Interviewer: A leucine on one of the target's helices sits where two binder helices meet it. The target is a bacterial peptidase C39 domain-containing protein.

Target sequence: MLAGVPFHPQEDHQCGPASLATVLNYLGDPVTPEDIAGAIFRPGLRGTVSLDLALYPRGRGFSTRFFRGSPADVAAAVDAGTPLLVMIDYGFSGVHLFHYMVVTGYDGEGVRVNSGRQREQRISWARFLSDWSGADNWALLVERKPGRTPSQEKGQTPGQKQDQGSR

Starting minibinder sequence: MREEIKEKVRELIEEYRPEILKAISNHIDHQIVDQIVFRIYLEVAKEIGEEEYDDLKRFIIEEMLKFVAENANQ

The predicted pose of the binder on its target:
């Protein structure tokens, strides 16, 4: 198991906070899922809201983009050395089963993802895009601000070069 | 943010009233609420500049909290 990849059963956590913690840990911030959940929990909604997931990293010194993603956005994020947080829908027969996952790689055949129970899982583009469309291609990009080298603690594929002055 | 943008958010939340109320009454399906607020954000963000995106996110959250509180106490 890679260090810093949370192993959080769905029933015990907000899937959003756990997945965001994974991204932030990869980018060098050791925040925990519990820290995130505690900071953004909304009692009036009895849970967390994905808009707060997009806001939380900005208060910790990261830049973010929250958007409807595309295959090009996956490639751009991975090529820049930044994992992409996405939500997909595993549902069927009119039942939604939303799940967050972190895209860590891609090639001509598909994507490579970490989900809460599987690391470096390969998913074909056809399957990934179908499931992603069920969640409106939900995407959150988190990046360190320019002038600092992203950490490569886990041997992740793209983004090992410094990106000085290009932003 | 301009008042017309704030009113657009309120109007979109109202358009989603039946779906939000259903999500609330089913022990709050947080992921359905999440999809609704995402759709509202995407639609409204087209009408503003990047410098206001965070303010928009905060405003949508606050309006949703007010909506849920008003409808949970009826």
């Amino acid at each position: 198991m890679l260090a810093g990849v949370p192993f959080h059963p769905q029933e015990d956590h907000q899937c959003g906070p756990a997945s965001l913690a994974t991204v932030l840990n990869y980018l060098g911030d050791p925040v925990t899922p519990e820290d995130i959940a505690g900071a953004i929990f909304r009692p009036g909604l009895r849970g967390t809201v994905s808009l707060d997931l997009a806001l939380y990293p900005r208060g910790r010194g990261f830049s973010t983009r929250f958007f409807r993603g595309s295959p090009a956005d996956v490639a751009a994020a991975v090529d820049a050395g930044t994992p992409l947080l996405v939500m997909i829908d595993y549902g069927f027969s009119g039942v939604h089963l939303f799940h967050y996952m972190v895209v860590t790689g891609y090639d001509g055949e598909g994507v490579r993802v970490n989900s809460g129970r599987q690391r470096e899982q390969r998913i074909s583009w056809a399957r990934f895009l179908s499931d992603w469309s069920g969640a409106d291609n939900w995407a959150l990009l988190v990046e360190r601000k320019p002038g600092r080298t992203p950490s490569q603690e886990k041997g992740q594929t793209p983004g090992q070069k410094q990106d000085q002055g290009s932003r | 943010m301009r008042e017309e943008i704030k009113e657009k958010v309120r109007e979109l939340i109202e358009e989603y009233r039946p779906e939000i109320l259903k999500a609330i009454s089913n022990h709050i399906d947080h992921q359905i609420v999440d999809q609704i607020v995402f759709r509202i954000y995407l639609e409204v963000a087209k009408e503003i500049g990047e410098e206001e995106y965070d303010d928009l996110k905060r405003f949508i959250i606050e309006e949703m909290l007010k909506f849920v509180a008003e409808n949970a106490n009826q």

What surrounds that leucine?

Designer: That is the target's L51. The site also takes in the target's loop from R42 to V49, its aromatic strand residues F66, F67, F98 and W138, and its acidic D136. Every structure and outcome here is computed rather than measured, with each change judged by how it affects a predicted interface.

Interviewer: Each step changes the parent, the best binder so far. What does H30V do in helix 2?

Designer: Predicted affinity increases sharply. H30 lies against target L45, R46 and G47, hydrogen bonding to the backbone of L45 and R46. Valine keeps only the G47 contact, but binder D34 gains a hydrogen bond to target S50, and binder I61 reaches target V49. The smaller side chain may let its neighbours settle closer. H30V is carried forward.

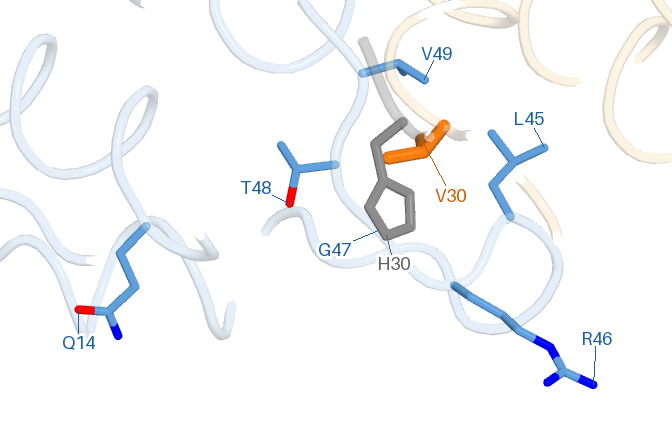
H30V beside target L45, R46 and G47, with the old side chain gray, the new one orange and target residues blue. Each close-up shows one of several predicted models, with close polar atoms joined by dashes; the text goes by what most predictions agree on, which may be fewer bonds.

Interviewer: And D34M, a turn further along?

Designer: The modelled interface deteriorates badly. D34 rests on target V49 and S50, hydrogen bonding to the serine's backbone and side chain. Methionine touches target Y100 instead and bonds to S50 only through its own backbone. It probably cannot replace the carboxylate as a hydrogen bond acceptor, so D34 stays.

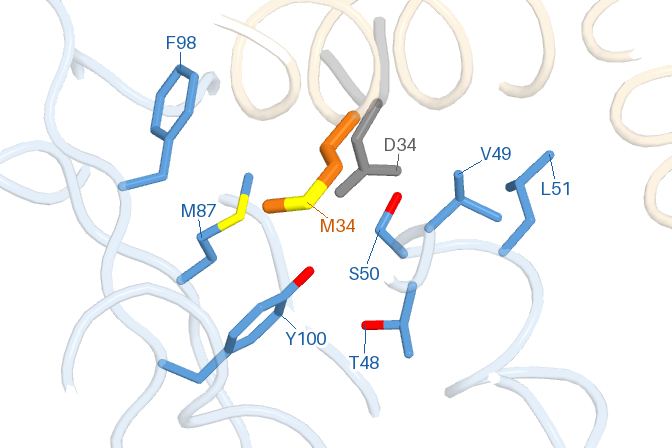
D34M with target V49, S50 and Y100.

Interviewer: What about F38L, K46R and I61A together?

Designer: Predicted affinity decreases steeply. In the parent, F38 meets target F66, D136 and W138, while I61 in helix 3 meets target R42, V49 and L51. Binder K46 has no lasting contact. The variant cannot be placed reliably, so lost hydrophobic bulk is only a plausible cause. The parent stands.

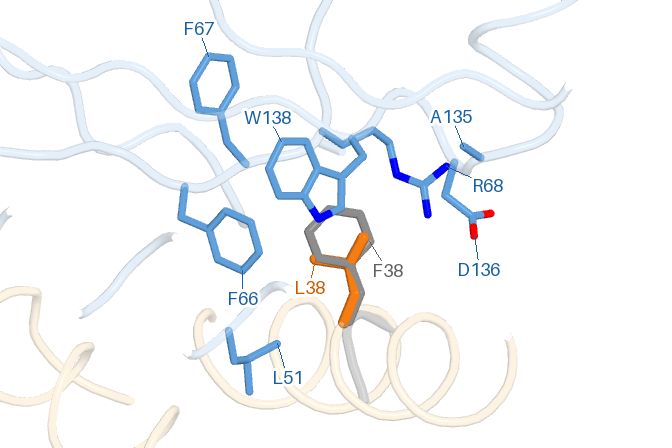
F38L, overlaid on the parent's pose, near target F66, D136 and W138.

Interviewer: How do D34Q, D54H and L65R fare?

Designer: There is a large decrease in predicted affinity, and none is kept. Besides D34's hydrogen bonds, this step puts at risk binder D54's salt bridge to target R58 and binder L65's packing against target R42, G44 and L45. The new binding position is uncertain, and the effects cannot be separated.

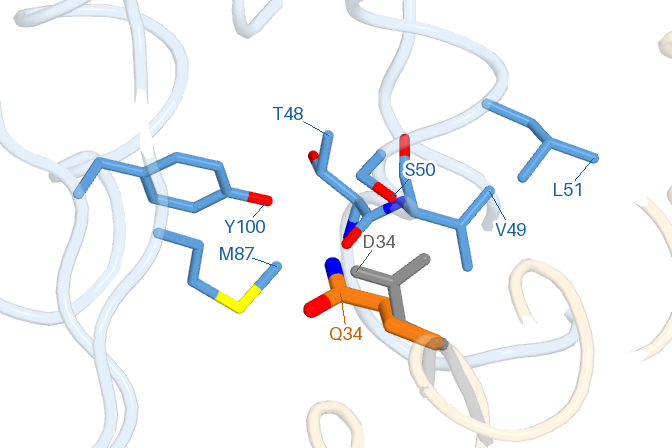
D34Q, overlaid on the parent's pose, beside target V49 and S50.

Interviewer: What happens with V33I, in helix 2?

Designer: The modelled interface improves, and I33 joins the parent. Isoleucine adds a little hydrophobic bulk, but both side chains only graze target L45, so the contacts do not explain the gain.

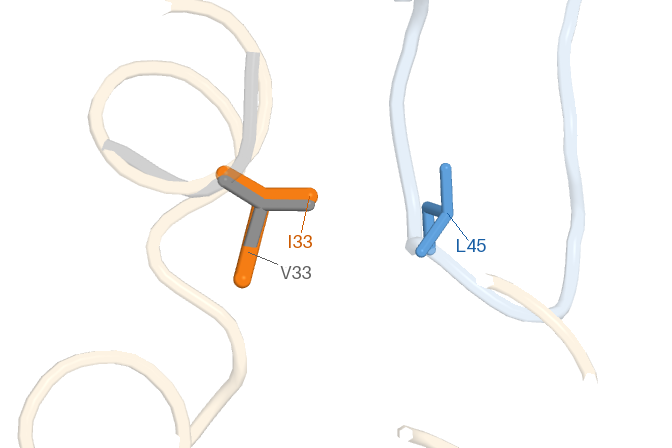
V33I next to target L45.

Interviewer: And I28V, Q35D and L42H?

Designer: Predicted affinity decreases greatly, leaving the parent in place. In the binder's loop, V28 keeps target L45 but loses R46. D35 still touches target F98 but lacks glutamine's hydrogen bonds to target D136 and the G134 backbone. H42, like leucine, meets target F67 and R68. Repulsion between binder D35 and target D136 could contribute, though it is not isolated.

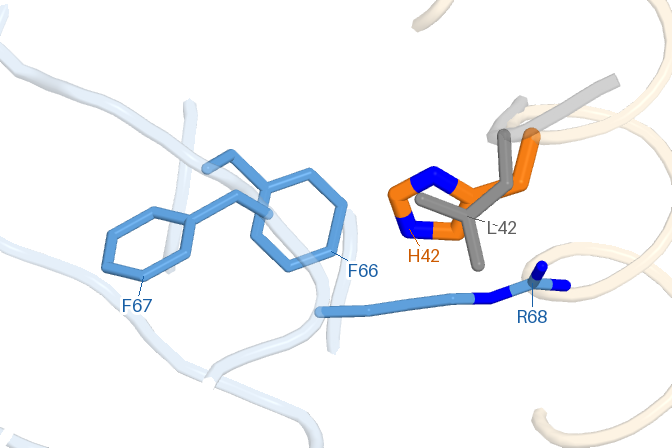
L42H with target F66, F67 and R68.

Interviewer: What comes of Y41H, L42I and I60V?

Designer: The modelled interface deteriorates markedly, so all are dropped. Binder position 41 trades target F66 for L51. I42 retains target F67 and R68, and V60 retains target L51. Smaller side chains at 41 and 60 may fill the space less snugly.

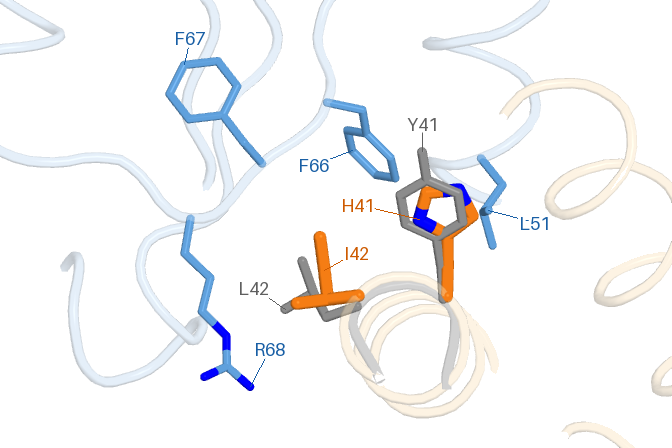
L42I and Y41H among target L51, F66, F67 and R68.

Interviewer: How about D34W, R39N and D54W?

Designer: Predicted affinity decreases sharply, and the parent remains. The changes remove the carboxylate that bonds to target S50, along with the binder charges that pair with target D136 and R58. Those losses or the bulky tryptophans could be responsible, but no dependable arrangement emerges to show which.

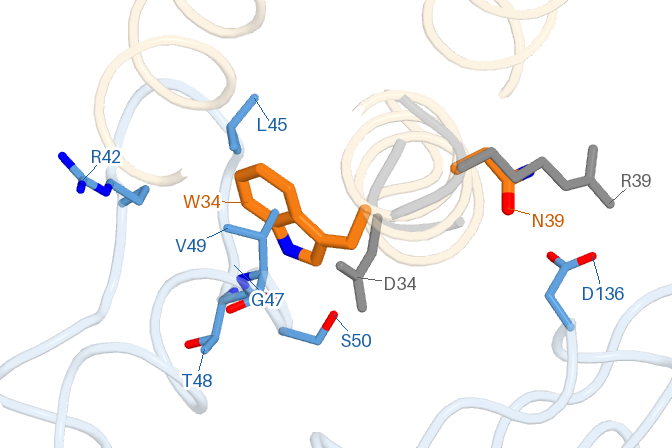
D34W and R39N, overlaid on the parent's pose, with target V49, S50 and D136.

Interviewer: And I32W, R39Q and I60F?

Designer: The modelled interface deteriorates severely, so none carries forward. The parent's I32 touches target H96, its R39 pairs with target D136, and its I60 rests on target L51. Larger rings might crowd the interface, and glutamine cannot form a salt bridge, but the variant's placement is too uncertain to tell.

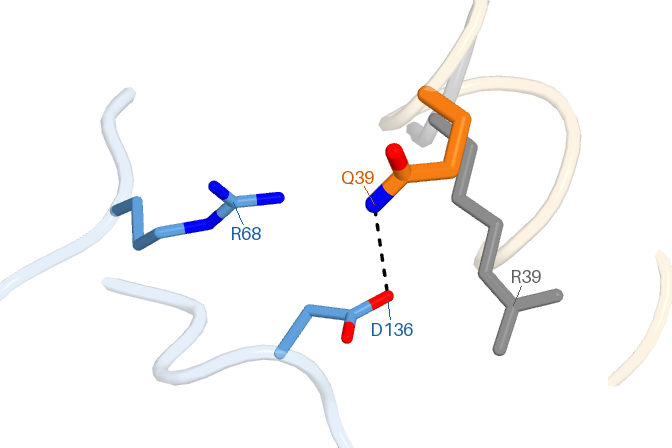
R39Q near target R68 and D136.

Interviewer: What does D34L do alone?

Designer: Predicted affinity decreases heavily, and D34 is retained. Leucine branches much like aspartate, but its side chain cannot hydrogen bond to target S50, and the binder finds no convincing position. Together with the methionine result, this suggests that the spot needs aspartate's polar chemistry.

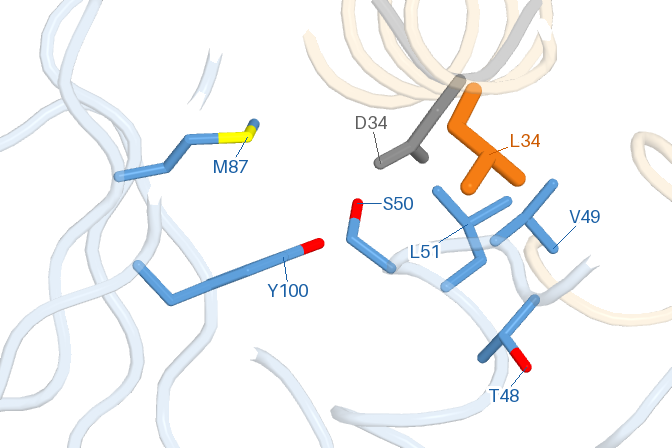
D34L, overlaid on the parent's pose, beside target V49, S50 and Y100.

Interviewer: What about H27Q, Q35T and K57V?

Designer: The modelled interface deteriorates greatly, and the parent holds. Q27 brushes target R46, where histidine has no stable contact. T35 only skims target F98 and D136, without glutamine's hydrogen bonds. In helix 3, K57 spans target L51, A54, L55 and F66, whereas valine reaches just L51 and L55. Shorter reach at 35 and 57 may be the cost.

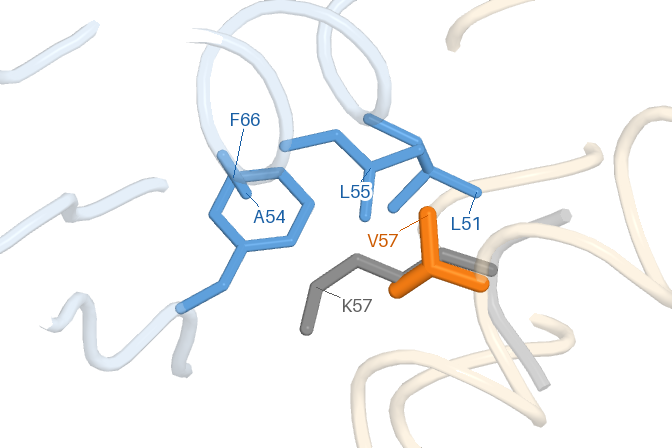
K57V with target L51, A54, L55 and F66.

Interviewer: How do I32V, F38W and Q74M fare?

Designer: Predicted affinity increases, and all three enter the parent. W38 keeps phenylalanine's partners, adds target F67 and hydrogen bonds to the backbone of target A135. V32 loses target H96, and the binder's terminal position 74 makes no regular contact either way. Binder Q35 also loses its bond to target D136. The larger ring may help, but it cannot be credited alone.

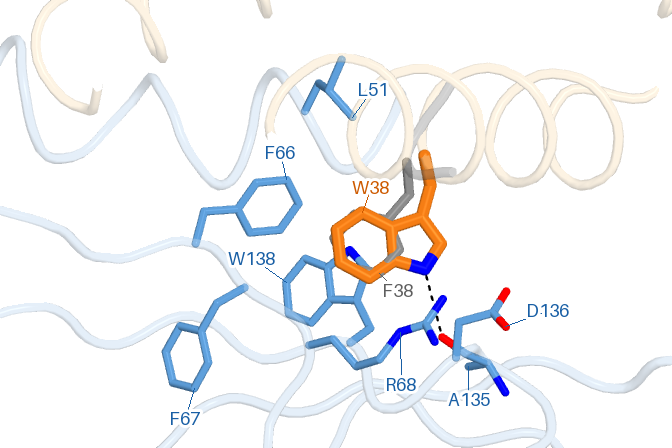
F38W among target F66, F67, A135, D136 and W138.

Interviewer: And W38Y, R39H and K57F?

Designer: Predicted affinity decreases, so the parent is unchanged. Y38 exchanges the bond to target A135 for bonds to the backbone of target F67 and D136. H39 offers target D136 a hydrogen bond in place of a salt bridge, and F57 loses target F66. The new bonds apparently do not offset the losses.

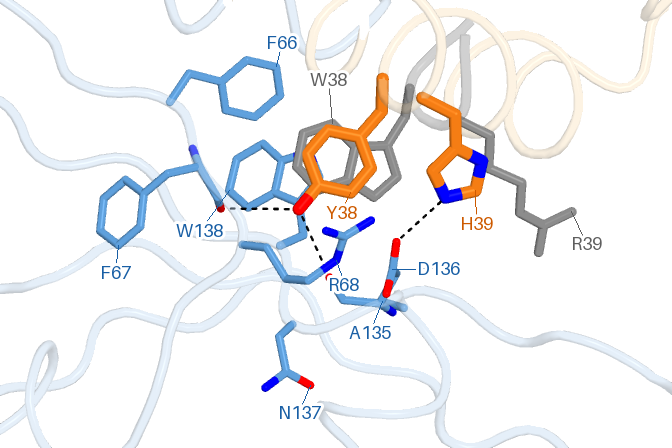
W38Y and R39H with target F66, F67, D136 and W138.

Interviewer: What follows from K57V, R58Q and L65D, all in helix 3?

Designer: The modelled interface deteriorates strongly, and they are set aside. V57 loses target A54, Q58 loosens against target L55, and D65 loses target R42 while scarcely reaching G44 and L45. Binder V37 and I60 also leave target L51. Putting a charge where leucine packs could be part of the problem.

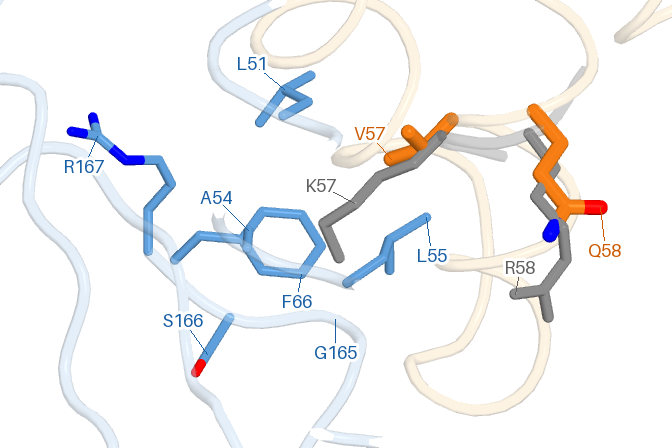
K57V and R58Q near target L51, A54, L55 and F66.

Interviewer: What about H27G, V37M and W38F?

Designer: The modelled interface improves, and these changes are kept. G27 now grazes target R46, and M37 adds target V49 to valine's contact with L51. F38 gives up the bond to target A135 but keeps tryptophan's packing partners, so that bond seems dispensable. Binder Q35 regains its bond to target D136. Methionine's reach may help, though no change is isolated.

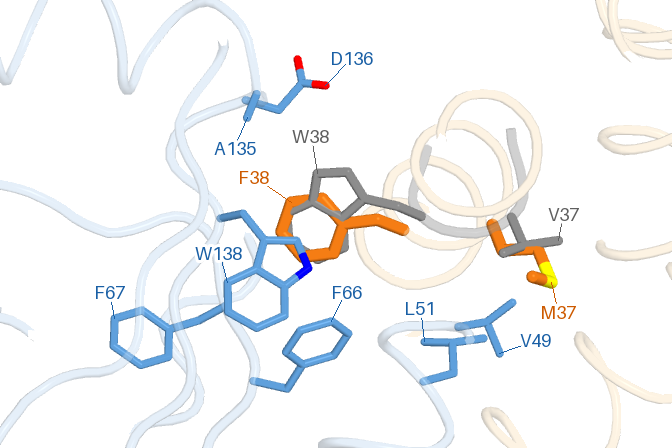
W38F and V37M with target V49, L51, F66, F67 and W138.

Interviewer: Which design ranks highest overall?

Designer: That one, with predicted affinity far above the start and a confidently modelled interface. It carries H27G, H30V, I32V, V33I, V37M and Q74M.

Its sequence: MREEIKEKVRELIEEYRPEILKAISNGIDVQVIDQIMFRIYLEVAKEIGEEEYDDLKRFIIEEMLKFVAENANM

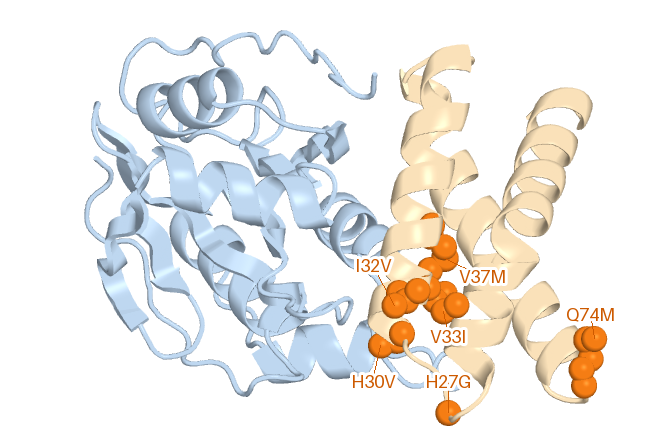
The whole final complex, with the target pale blue, the binder pale orange and side chains that differ from the start as orange spheres.

Interviewer: So what does this target want from a binder?

Designer: The clearest predictions, from single changes, favor aspartate at binder position 34 to hydrogen bond with target S50, compact valine over histidine at 30, and isoleucine over valine at 33.

Grouped changes give less certain guidance. They favor phenylalanine or tryptophan at 38 against target F66, F67 and W138, and hydrophobic packing around target L51 from binder M37, Y41, I60, I61 and the long stem of K57. Binder L65 covers target L45. Among polar contacts, they favor binder Q35 and R39 facing target D136, and binder D54 facing target R58.

The predictions argue against hydrophobic replacements at 34 and, more tentatively, against shrinking the side chains around target L51, removing the salt bridges, or placing acids at binder positions 35 and 65.